Nanobody designs against a halobacterial output domain

The target is a halobacterial output domain-containing protein from Natrialbaceae, possibly just one domain of it. Its site consists mainly of a strand and a neighbouring helix.

Target sequence: MNTEHLEYEWSETPPSIAIIEAIASLENCPSTELGPTHGIVLSDTIDPEALDRLVTTGESVSVAFSVGEYDVKLTEKMLLVRDT

Starting nanobody: QVQLVESGGGLVQAGGSLRLSCAASGRTSSIKTMGWYRQAPGKQRELVAAINSNGRTNYGDFVKGRFTISRGNAKNTVYLQMNSLSVEDTAVYYCAASEYLMQGLGFDPPELFDYWGQGTQVTVSS

Structure prediction before any mutation:
Amino acid sequence: MNTEHLEYEWSETPPSIAIIEAIASLENCPSTELGPTHGIVLSDTIDPEALDRLVTTGESVSVAFSVGEYDVKLTEKMLLVRDT
Amino acid sequence: QVQLVESGGGLVQAGGSLRLSCAASGRTSSIKTMGWYRQAPGKQRELVAAINSNGRTNYGDFVKGRFTISRGNAKNTVYLQMNSLSVEDTAVYYCAASEYLMQGLGFDPPELFDYWGQGTQVTVSS
């Protein structure tokens, strides 16, 4: 696929990791502490490997879900995270 | 509520530089992404630059390295340094802010921004 730069963004950082890092930054903690300290575990909500494959290989795919108190929206182009 | 106030617009000769500032006030703790859009007469509003609370930036394709977005130390202010200006950069520049932490390349839809400034005119003369 010869789209501009979007597929290269996800090839450097998988969507699942980007989500974890984004939430960790919003919690002001290391990503390794999200589970033990904040009870935020992505795999309790969605299969991270399946999510990564769906978004990085699909065209025009959009995924939305909640993890912890955060709303997450993810497309080929963008990650959006907001505190509910 | 959040209020956004732009400053720094004006008239500049082609090849020149301007620095835009946007100050946010009110309930700013919920703001996770700030940036600038521009709108020239007869054209749609388009992304110029955005920066999220992690320091990640996104630029419109037309910027081509000429503009730089940055945050002030207090994190309630963003700046747009505009270099190598041309007549095509003439537009009203709007500050915008969102409660979404946004991360991505090349496209931030304006519908995702909750707060907008009044706009500041930038005019580039040849």
């Amino acid at each position: 696929m010869n789209t501009e730069h979007l597929e290269y963004e996800w090839s450097e950082t998988p969507p699942s990791i980007a989500i974890i890092e984004a939430i960790a930054s919003l919690e002001n903690c290391p990503s390794t502490e999200l589970g033990p300290t904040h009870g935020i575990v992505l795999s309790d909500t969605i299969d991270p490997e399946a999510l990564d494959r769906l978004v990085t290989t699909g065209e025009s795919v959009s995924v939305a879900f909640s993890v912890g108190e955060y709303d997450v929206k993810l497309t080929e182009k963008m990650l959006l995270v907001r505190d509910t | 509520q959040v209020q956004l106030v732009e400053s720094g617009g004006g008239l500049v000769q082609a090849g020149g530089s301007l620095r835009l500032s946007c100050a946010a006030s009110g309930r700013t703790s919920s703001i996770k992404t700030m940036g600038w859009y521009r709108q020239a007469p007869g054209k749609q509003r388009e992304l110029v630059a955005a920066i999220n609370s992690n320091g990640r930036t996104n630029y419109g394709d037309f910027v081509k390295g000429r503009f730089t977005i940055s945050r002030g130390n207090a994190k309630n202010t963003v700046y747009l340094q505009m270099n190598s200006l041309s007549v095509e950069d003439t537009a009203v520049y709007y500050c915008a802010a969102s409660e979404y932490l946004m991360q991505g390349l090349g496209f931030d839809p304006p519908e995702l921004f909750d707060y907008w400034g009044q706009g500041t005119q930038v005019t580039v003369s040849s």

Numbering is sequential along each chain, and residues are the nanobody's unless marked as the target's. Initially, CDR3 residues Leu101, Gln103 and Leu105 form backbone-to-backbone hydrogen bonds with target Val81, Leu79 and Lys77, respectively. All structures and binding outcomes here are computed predictions rather than measurements.

1. Q: Does Tyr100Glu + Gln103Ile + Gly104Val sacrifice binding strength? A: Yes, predicted strength falls far below that of the start, which remains the working design. Tyr100 originally rests against target Leu80, Val81 and Arg82, whereas the variant cannot be placed reliably. Trading that ring for a charge may hurt, but the three changes cannot be separated.

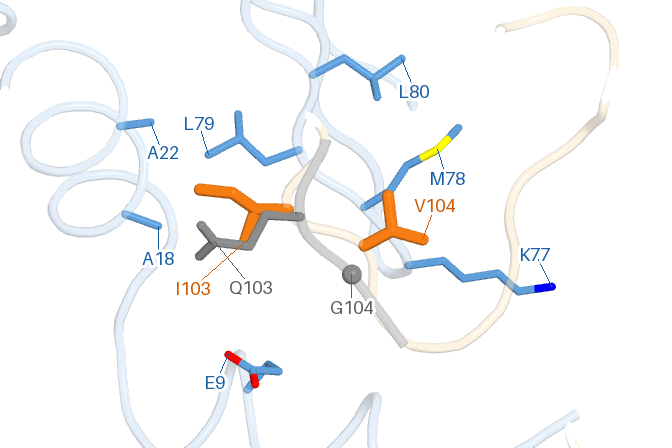
Gln103Ile + Gly104Val near target Lys77, Met78 and Leu79, with old side chains gray, new ones orange and target residues blue. These views use one predicted model apiece and draw its polar contacts as dashes; the description keeps to bonds found in a majority of the models.

2. Q: Suppose someone swaps in Leu101Ile. Is that an upgrade for binding? A: No, a large predicted downgrade. Leucine touches target Ala22, Leu26 and Val81, bridging helix and strand. Isoleucine keeps the backbone bond but packs only against target Leu26. Branching close to the backbone probably fits poorly here, and a new salt bridge from Glu99 to target Arg82 does not compensate.

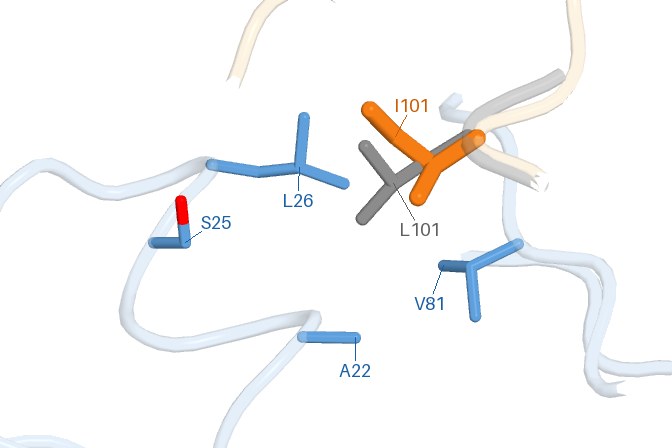
Leu101Ile beside target Ala22, Leu26 and Val81.

3. Q: Which direction does affinity move with Asn54His + Glu99Lys? A: Steeply downward, in the prediction. Beforehand, Asn54 in CDR2 hydrogen-bonds to target Ser25 and Glu99 lies near target Arg82. Lysine might repel that arginine, but no dependable structure emerges to show it.

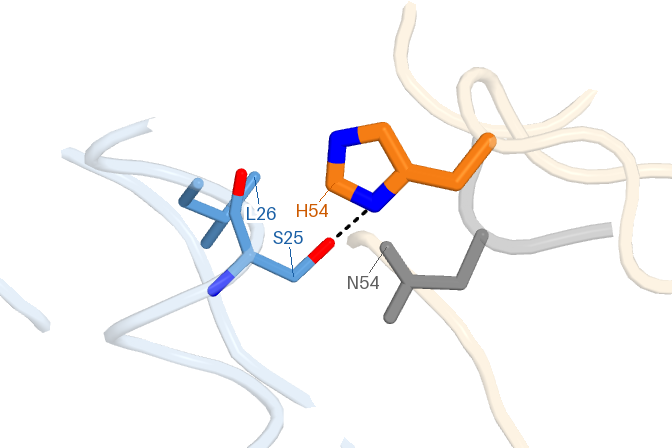
Asn54His beside target Ser25 and Leu26.

4. Q: Does Leu101Asn favour or disfavour binding? A: It strongly disfavours predicted binding, and the nanobody's placement becomes uncertain. Asparagine is close to leucine in size, so its polar amide is the likely misfit among nonpolar target Ala22, Leu26 and Val81.

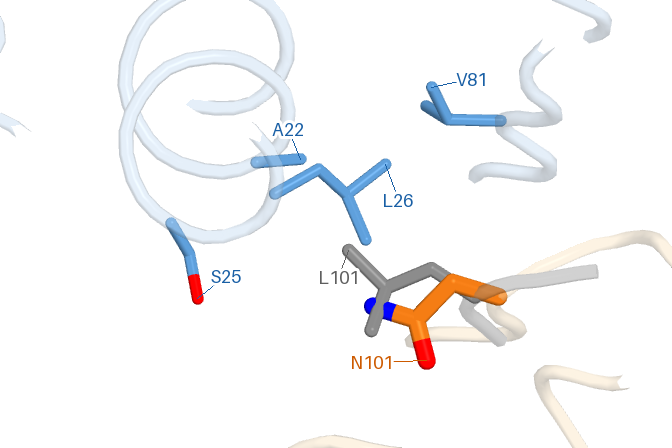
Leu101Asn beside target Ala22, Leu26 and Val81.

5. Q: Does Glu99Met + Gly104Tyr sacrifice binding strength? A: Yes, modelled strength is sacrificed. Position 99 stays peripheral. Tyr104 reaches target Trp10 and Ala18, where glycine offers no side chain, but Leu105 loses its contact with target Glu9. Added bulk may disturb the neighbouring stretch of loop.

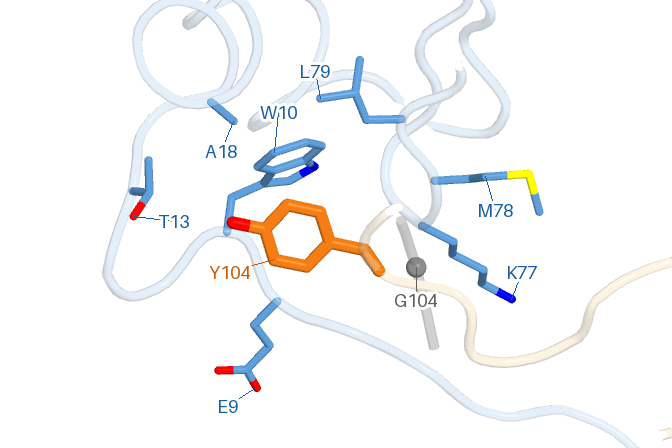
Gly104Tyr near target Glu9, Trp10 and Ala18.

6. Q: Suppose someone swaps in Asn54Gln + Asn58Lys. Is that an upgrade? A: Yes, a predicted upgrade, and both CDR2 changes enter the working design. The longer Gln54 keeps the hydrogen bond to target Ser25 and adds packing there, while position 58 has no lasting contact either way. Leu101 and Leu105 actually lose some packing, so the contacts do not readily explain the gain.

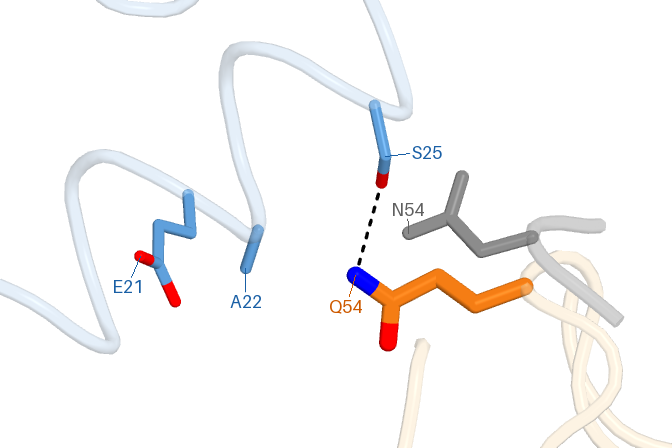
Asn54Gln beside target Glu21, Ala22 and Ser25.

7. Q: Which direction does affinity move with Gly104Asn + Gly106Ala? A: Computed affinity moves sharply downward. The glycines only graze the target, whereas both replacements press against target Lys77, and Asn104 also bonds to its backbone and touches target Met78. Since contacts grow, the cost may lie in loop shape: glycine allows backbone angles that other residues resist.

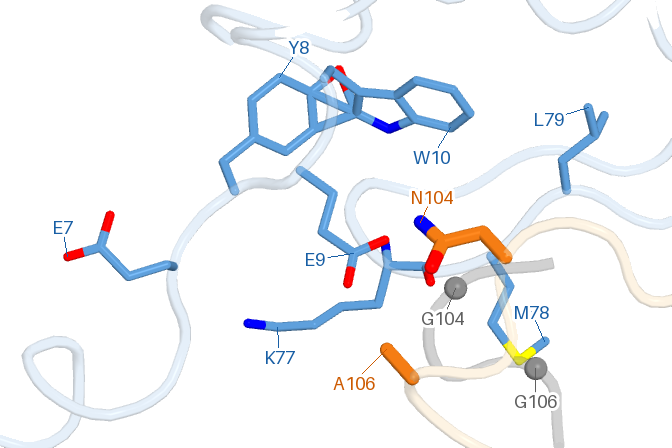
Gly104Asn + Gly106Ala near target Lys77 and Met78.

8. Q: Does Tyr59Gln + Leu101Trp + Met102Val favour or disfavour binding? A: It disfavours modelled binding. Trp101 regains packing with target Ala22 and Val81, Val102 meets target Leu80 as methionine does, and Gln59 skims target Asn2. The nanobody shifts, however, perhaps to accommodate the reshaped loop, and no single change can be blamed.

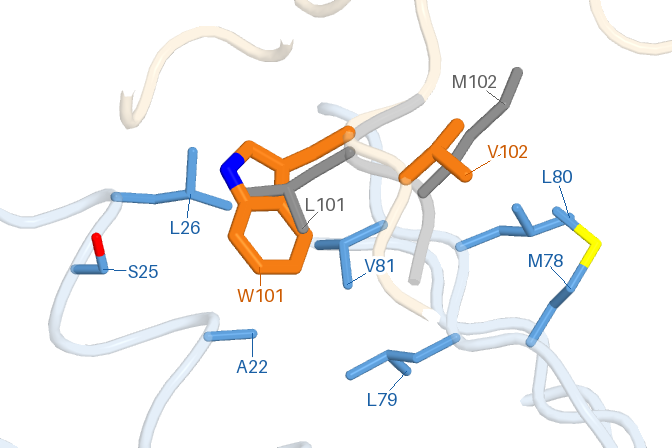
Leu101Trp + Met102Val near target Ala22, Leu26, Leu80 and Val81.

9. Q: Does Tyr59Trp sacrifice binding strength? A: No, predicted strength improves, and Trp59 joins the working design. Tyrosine at this CDR2 position has no stable contact, and the larger ring only brushes target His5. Leu101 recovers its packing against target Val81, so the benefit may be indirect.

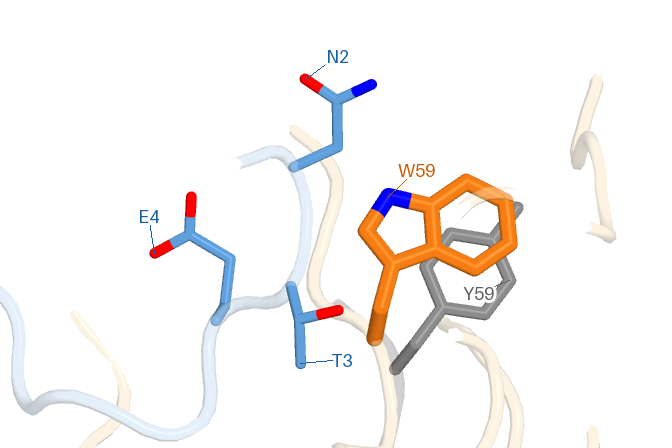
Tyr59Trp near target Asn2, Thr3 and Glu4.

10. Q: Suppose someone swaps in Gln54Asn. Is that an upgrade? A: No, the prediction is more of a wash, and the working design keeps Gln54. Glutamine at this stage simply leans on target Ser25; asparagine hydrogen-bonds to it instead, while Phe107 loses contact with target Met78. Either amide seems to suit this polar spot.

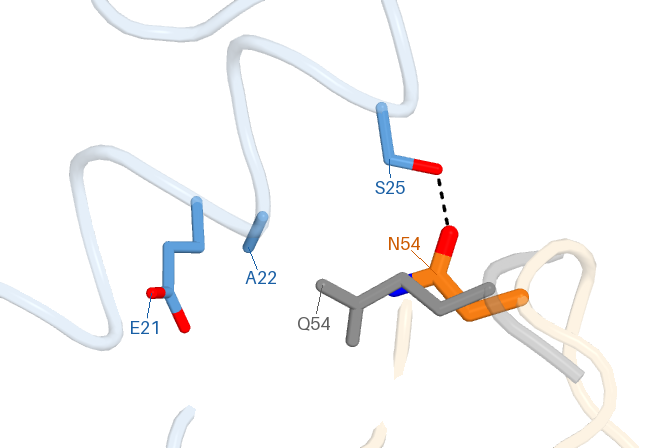
Gln54Asn beside target Glu21, Ala22 and Ser25.

11. Q: Which direction does affinity move with Gln54Tyr + Arg56Val + Phe107Met? A: Far downward, as computed. Tyr54 still touches target Ser25, but Val56 gives up arginine's glancing contact with target Tyr8, and Met107 lacks the ring's packing against target Met78. Design 10 loses that packing harmlessly, so it is unlikely to be the whole explanation.

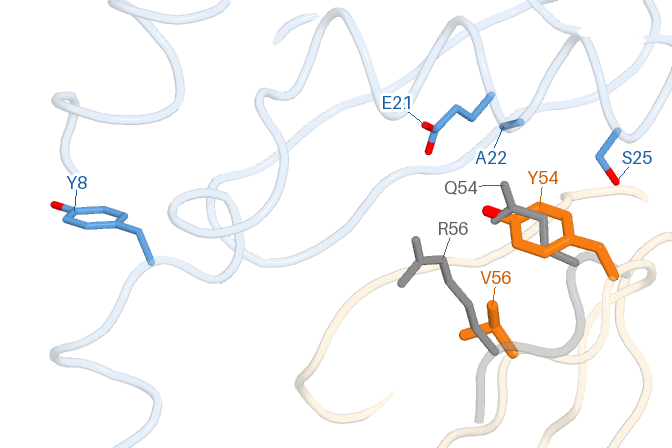
Gln54Tyr + Arg56Val near target Tyr8, Glu21 and Ser25.

12. Q: Does Lys32Phe + Tyr100Asp + Leu105Phe favour or disfavour binding? A: It heavily disfavours predicted binding, leaving no trustworthy arrangement. In the working design, Lys32 in CDR1 forms a salt bridge with target Asp83, Tyr100 lies along the target strand, and Leu105 makes only light contacts. Phenylalanine cannot replace the charge, nor aspartate the ring, and either loss could matter.

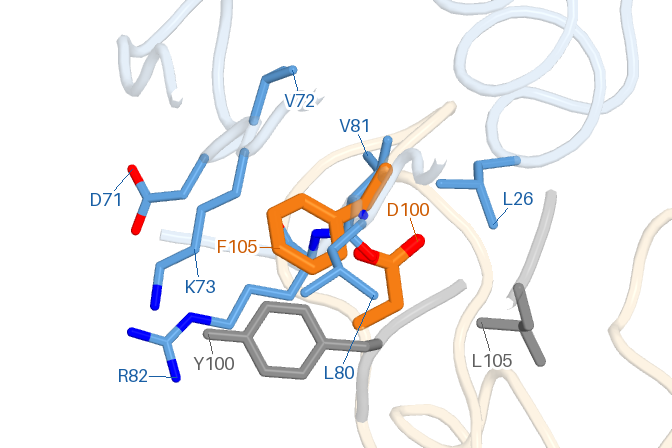
Leu105Phe + Tyr100Asp, laid onto the earlier design's pose, with target Lys73, Leu80 and Arg82.

13. Q: Does Gln103Ile sacrifice binding strength? A: Yes, expected strength drops. Isoleucine retains the backbone bond to target Leu79 and adds packing there, while Phe107 parts from target Met78. The contacts give no clear cause, though a flexible, polar side chain may fit better than a branched, oily one.

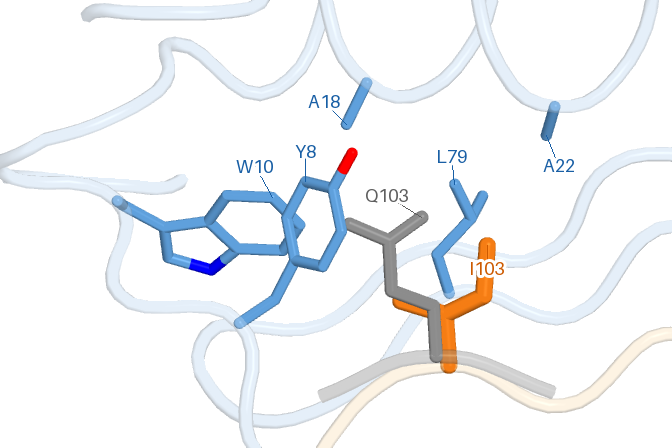
Gln103Ile near target Trp10, Ala18 and Leu79.

14. Q: Suppose someone swaps in Leu101Pro. Is that an upgrade? A: No, a severe predicted downgrade, with no reliable placement. Leucine packs against target Leu26 and Val81 and pairs with the latter's backbone. Proline lacks a backbone amide hydrogen and constrains the chain, which probably disrupts that pairing.

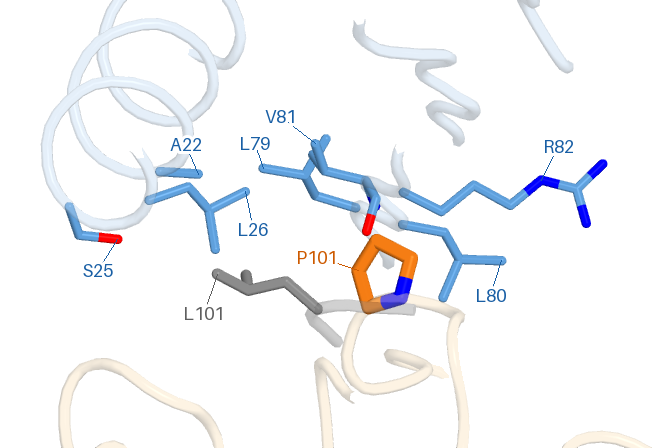
Leu101Pro, laid onto the earlier design's pose, with target Leu26 and Val81.

15. Q: Which direction does affinity move with Trp59Tyr + Tyr100Phe + Gln103Glu? A: Modelled affinity moves a long way down. Phe100 keeps the strand packing but, lacking a hydroxyl, loses a hydrogen bond to target Lys73. Glu103 keeps its backbone bond while adding a negative charge, and Trp59Tyr undoes the helpful change of design 9. Each may contribute.

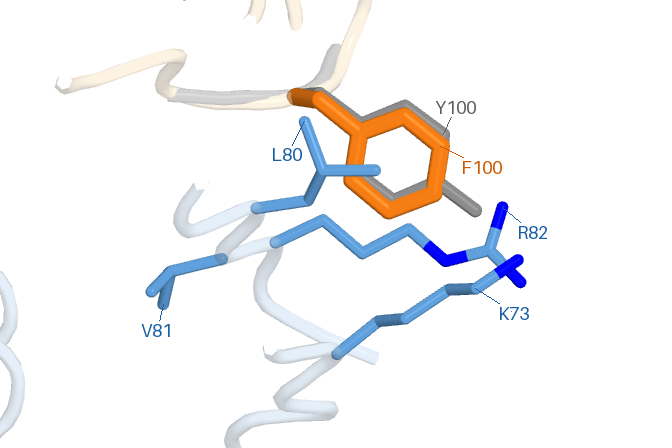
Tyr100Phe beside target Lys73, Leu80, Val81 and Arg82.

16. Q: Does Lys58Asn + Leu101Gly + Gln103Ile favour or disfavour binding? A: It greatly disfavours computed binding, and no convincing complex forms. Lys58 has no regular partner to lose, but glycine removes the side chain that meets target Leu26 and Val81. That plausibly compounds the cost of Gln103Ile seen in design 13.

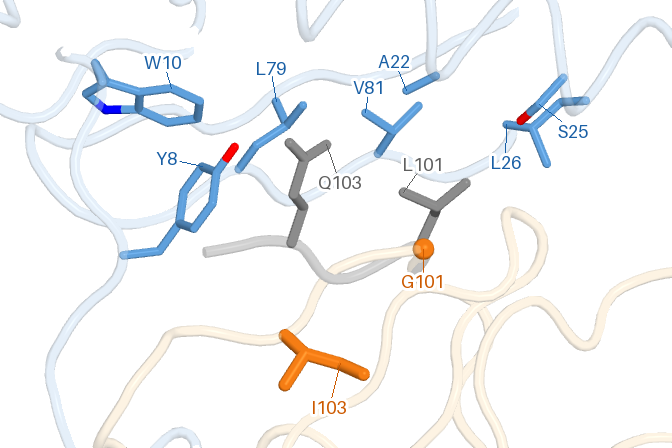
Gln103Ile + Leu101Gly, laid onto the earlier design's pose, with target Leu26, Leu79 and Val81.

17. Q: Does Lys58Asn + Trp59Tyr + Gln103Pro sacrifice binding strength? A: Yes, much predicted strength is lost, and the binding geometry is uncertain. Proline likely interferes with the backbone pairing between position 103 and target Leu79, although the two CDR2 reversions may share the blame.

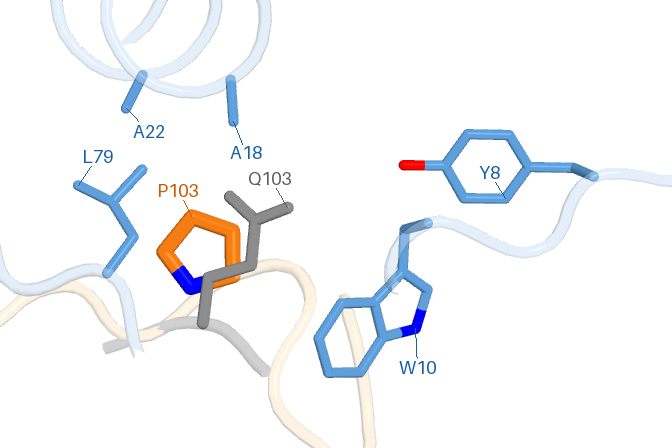
Gln103Pro near target Trp10 and Leu79.

18. Q: Suppose someone swaps in Gln54Asn + Leu101Tyr + Phe113Tyr. Is that an upgrade? A: Yes, a predicted upgrade, and all three enter the working design. Tyr101 keeps leucine's contacts and also reaches target Ala22. Asn54 stays against target Ser25, and position 113 remains without a steady partner. Elsewhere, Arg56 gains a salt bridge to target Glu21, while Gln103 hydrogen-bonds to target Glu9 and rests on target Trp10. The ring at 101 may span helix and strand better, but its effect is not isolated.

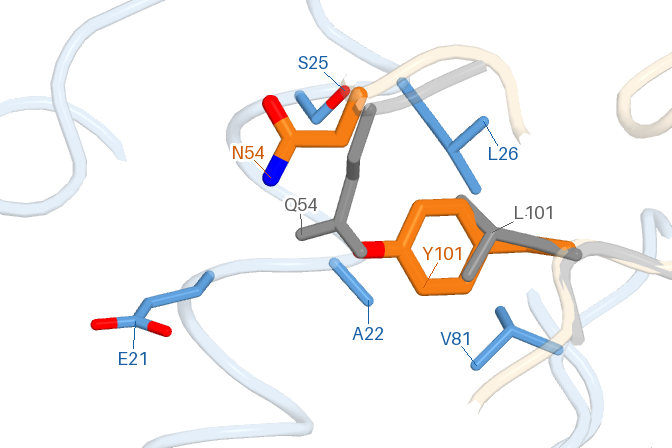
Leu101Tyr + Gln54Asn near target Ala22, Ser25, Leu26 and Val81.

19. Q: Which direction does affinity move with Met102Phe + Gly104Tyr? A: Sharply downward, by prediction. Phe102 still meets target Leu80 and Tyr104 gains packing against target Met78, but the nanobody moves. Arg56 loses its salt bridge, and Gln103 trades target Glu9 and Trp10 for packing against target Leu79. The added bulk probably displaces those polar contacts.

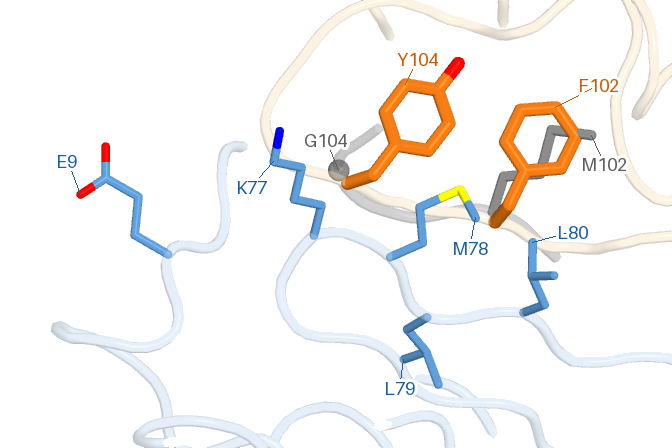
Gly104Tyr + Met102Phe near target Met78 and Leu80.

The best overall is design 18, predicted to bind far better than the start, with a confidently modelled interface. It carries Asn58Lys + Tyr59Trp + Leu101Tyr + Phe113Tyr.

Final nanobody: QVQLVESGGGLVQAGGSLRLSCAASGRTSSIKTMGWYRQAPGKQRELVAAINSNGRTKWGDFVKGRFTISRGNAKNTVYLQMNSLSVEDTAVYYCAASEYYMQGLGFDPPELYDYWGQGTQVTVSS

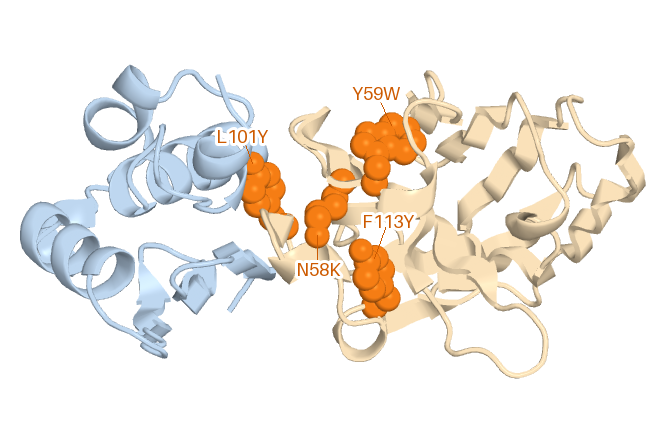
The final complex, with the target pale blue, the nanobody pale orange and side chains that differ from the start as orange spheres.

What does this target want from a binder? The predictions favour a CDR3 whose backbone at 101, 103 and 105 pairs with target Val81, Leu79 and Lys77. Position 101 does best with tyrosine or leucine, offering a nonpolar surface to both helix and strand. Tyr100, Met102 and Leu112 gather around target Leu80, while a neutral, polar Gln103 reaches target Glu9 and Trp10. Around this core, the best model pairs Lys32 and Arg56 with acidic target Asp83 and Glu21. Either amide serves at 54, and tryptophan helps at 59 despite little direct contact.

The predictions argue against isoleucine, asparagine or proline at 101, and isoleucine at 103. Less directly, because the evidence comes from combined changes, they also discourage acids at 100, glycine at 101, proline at 103 and replacing Gly104. Extra contacts alone do not ensure better predicted binding, and the fit of the whole loop appears to matter more.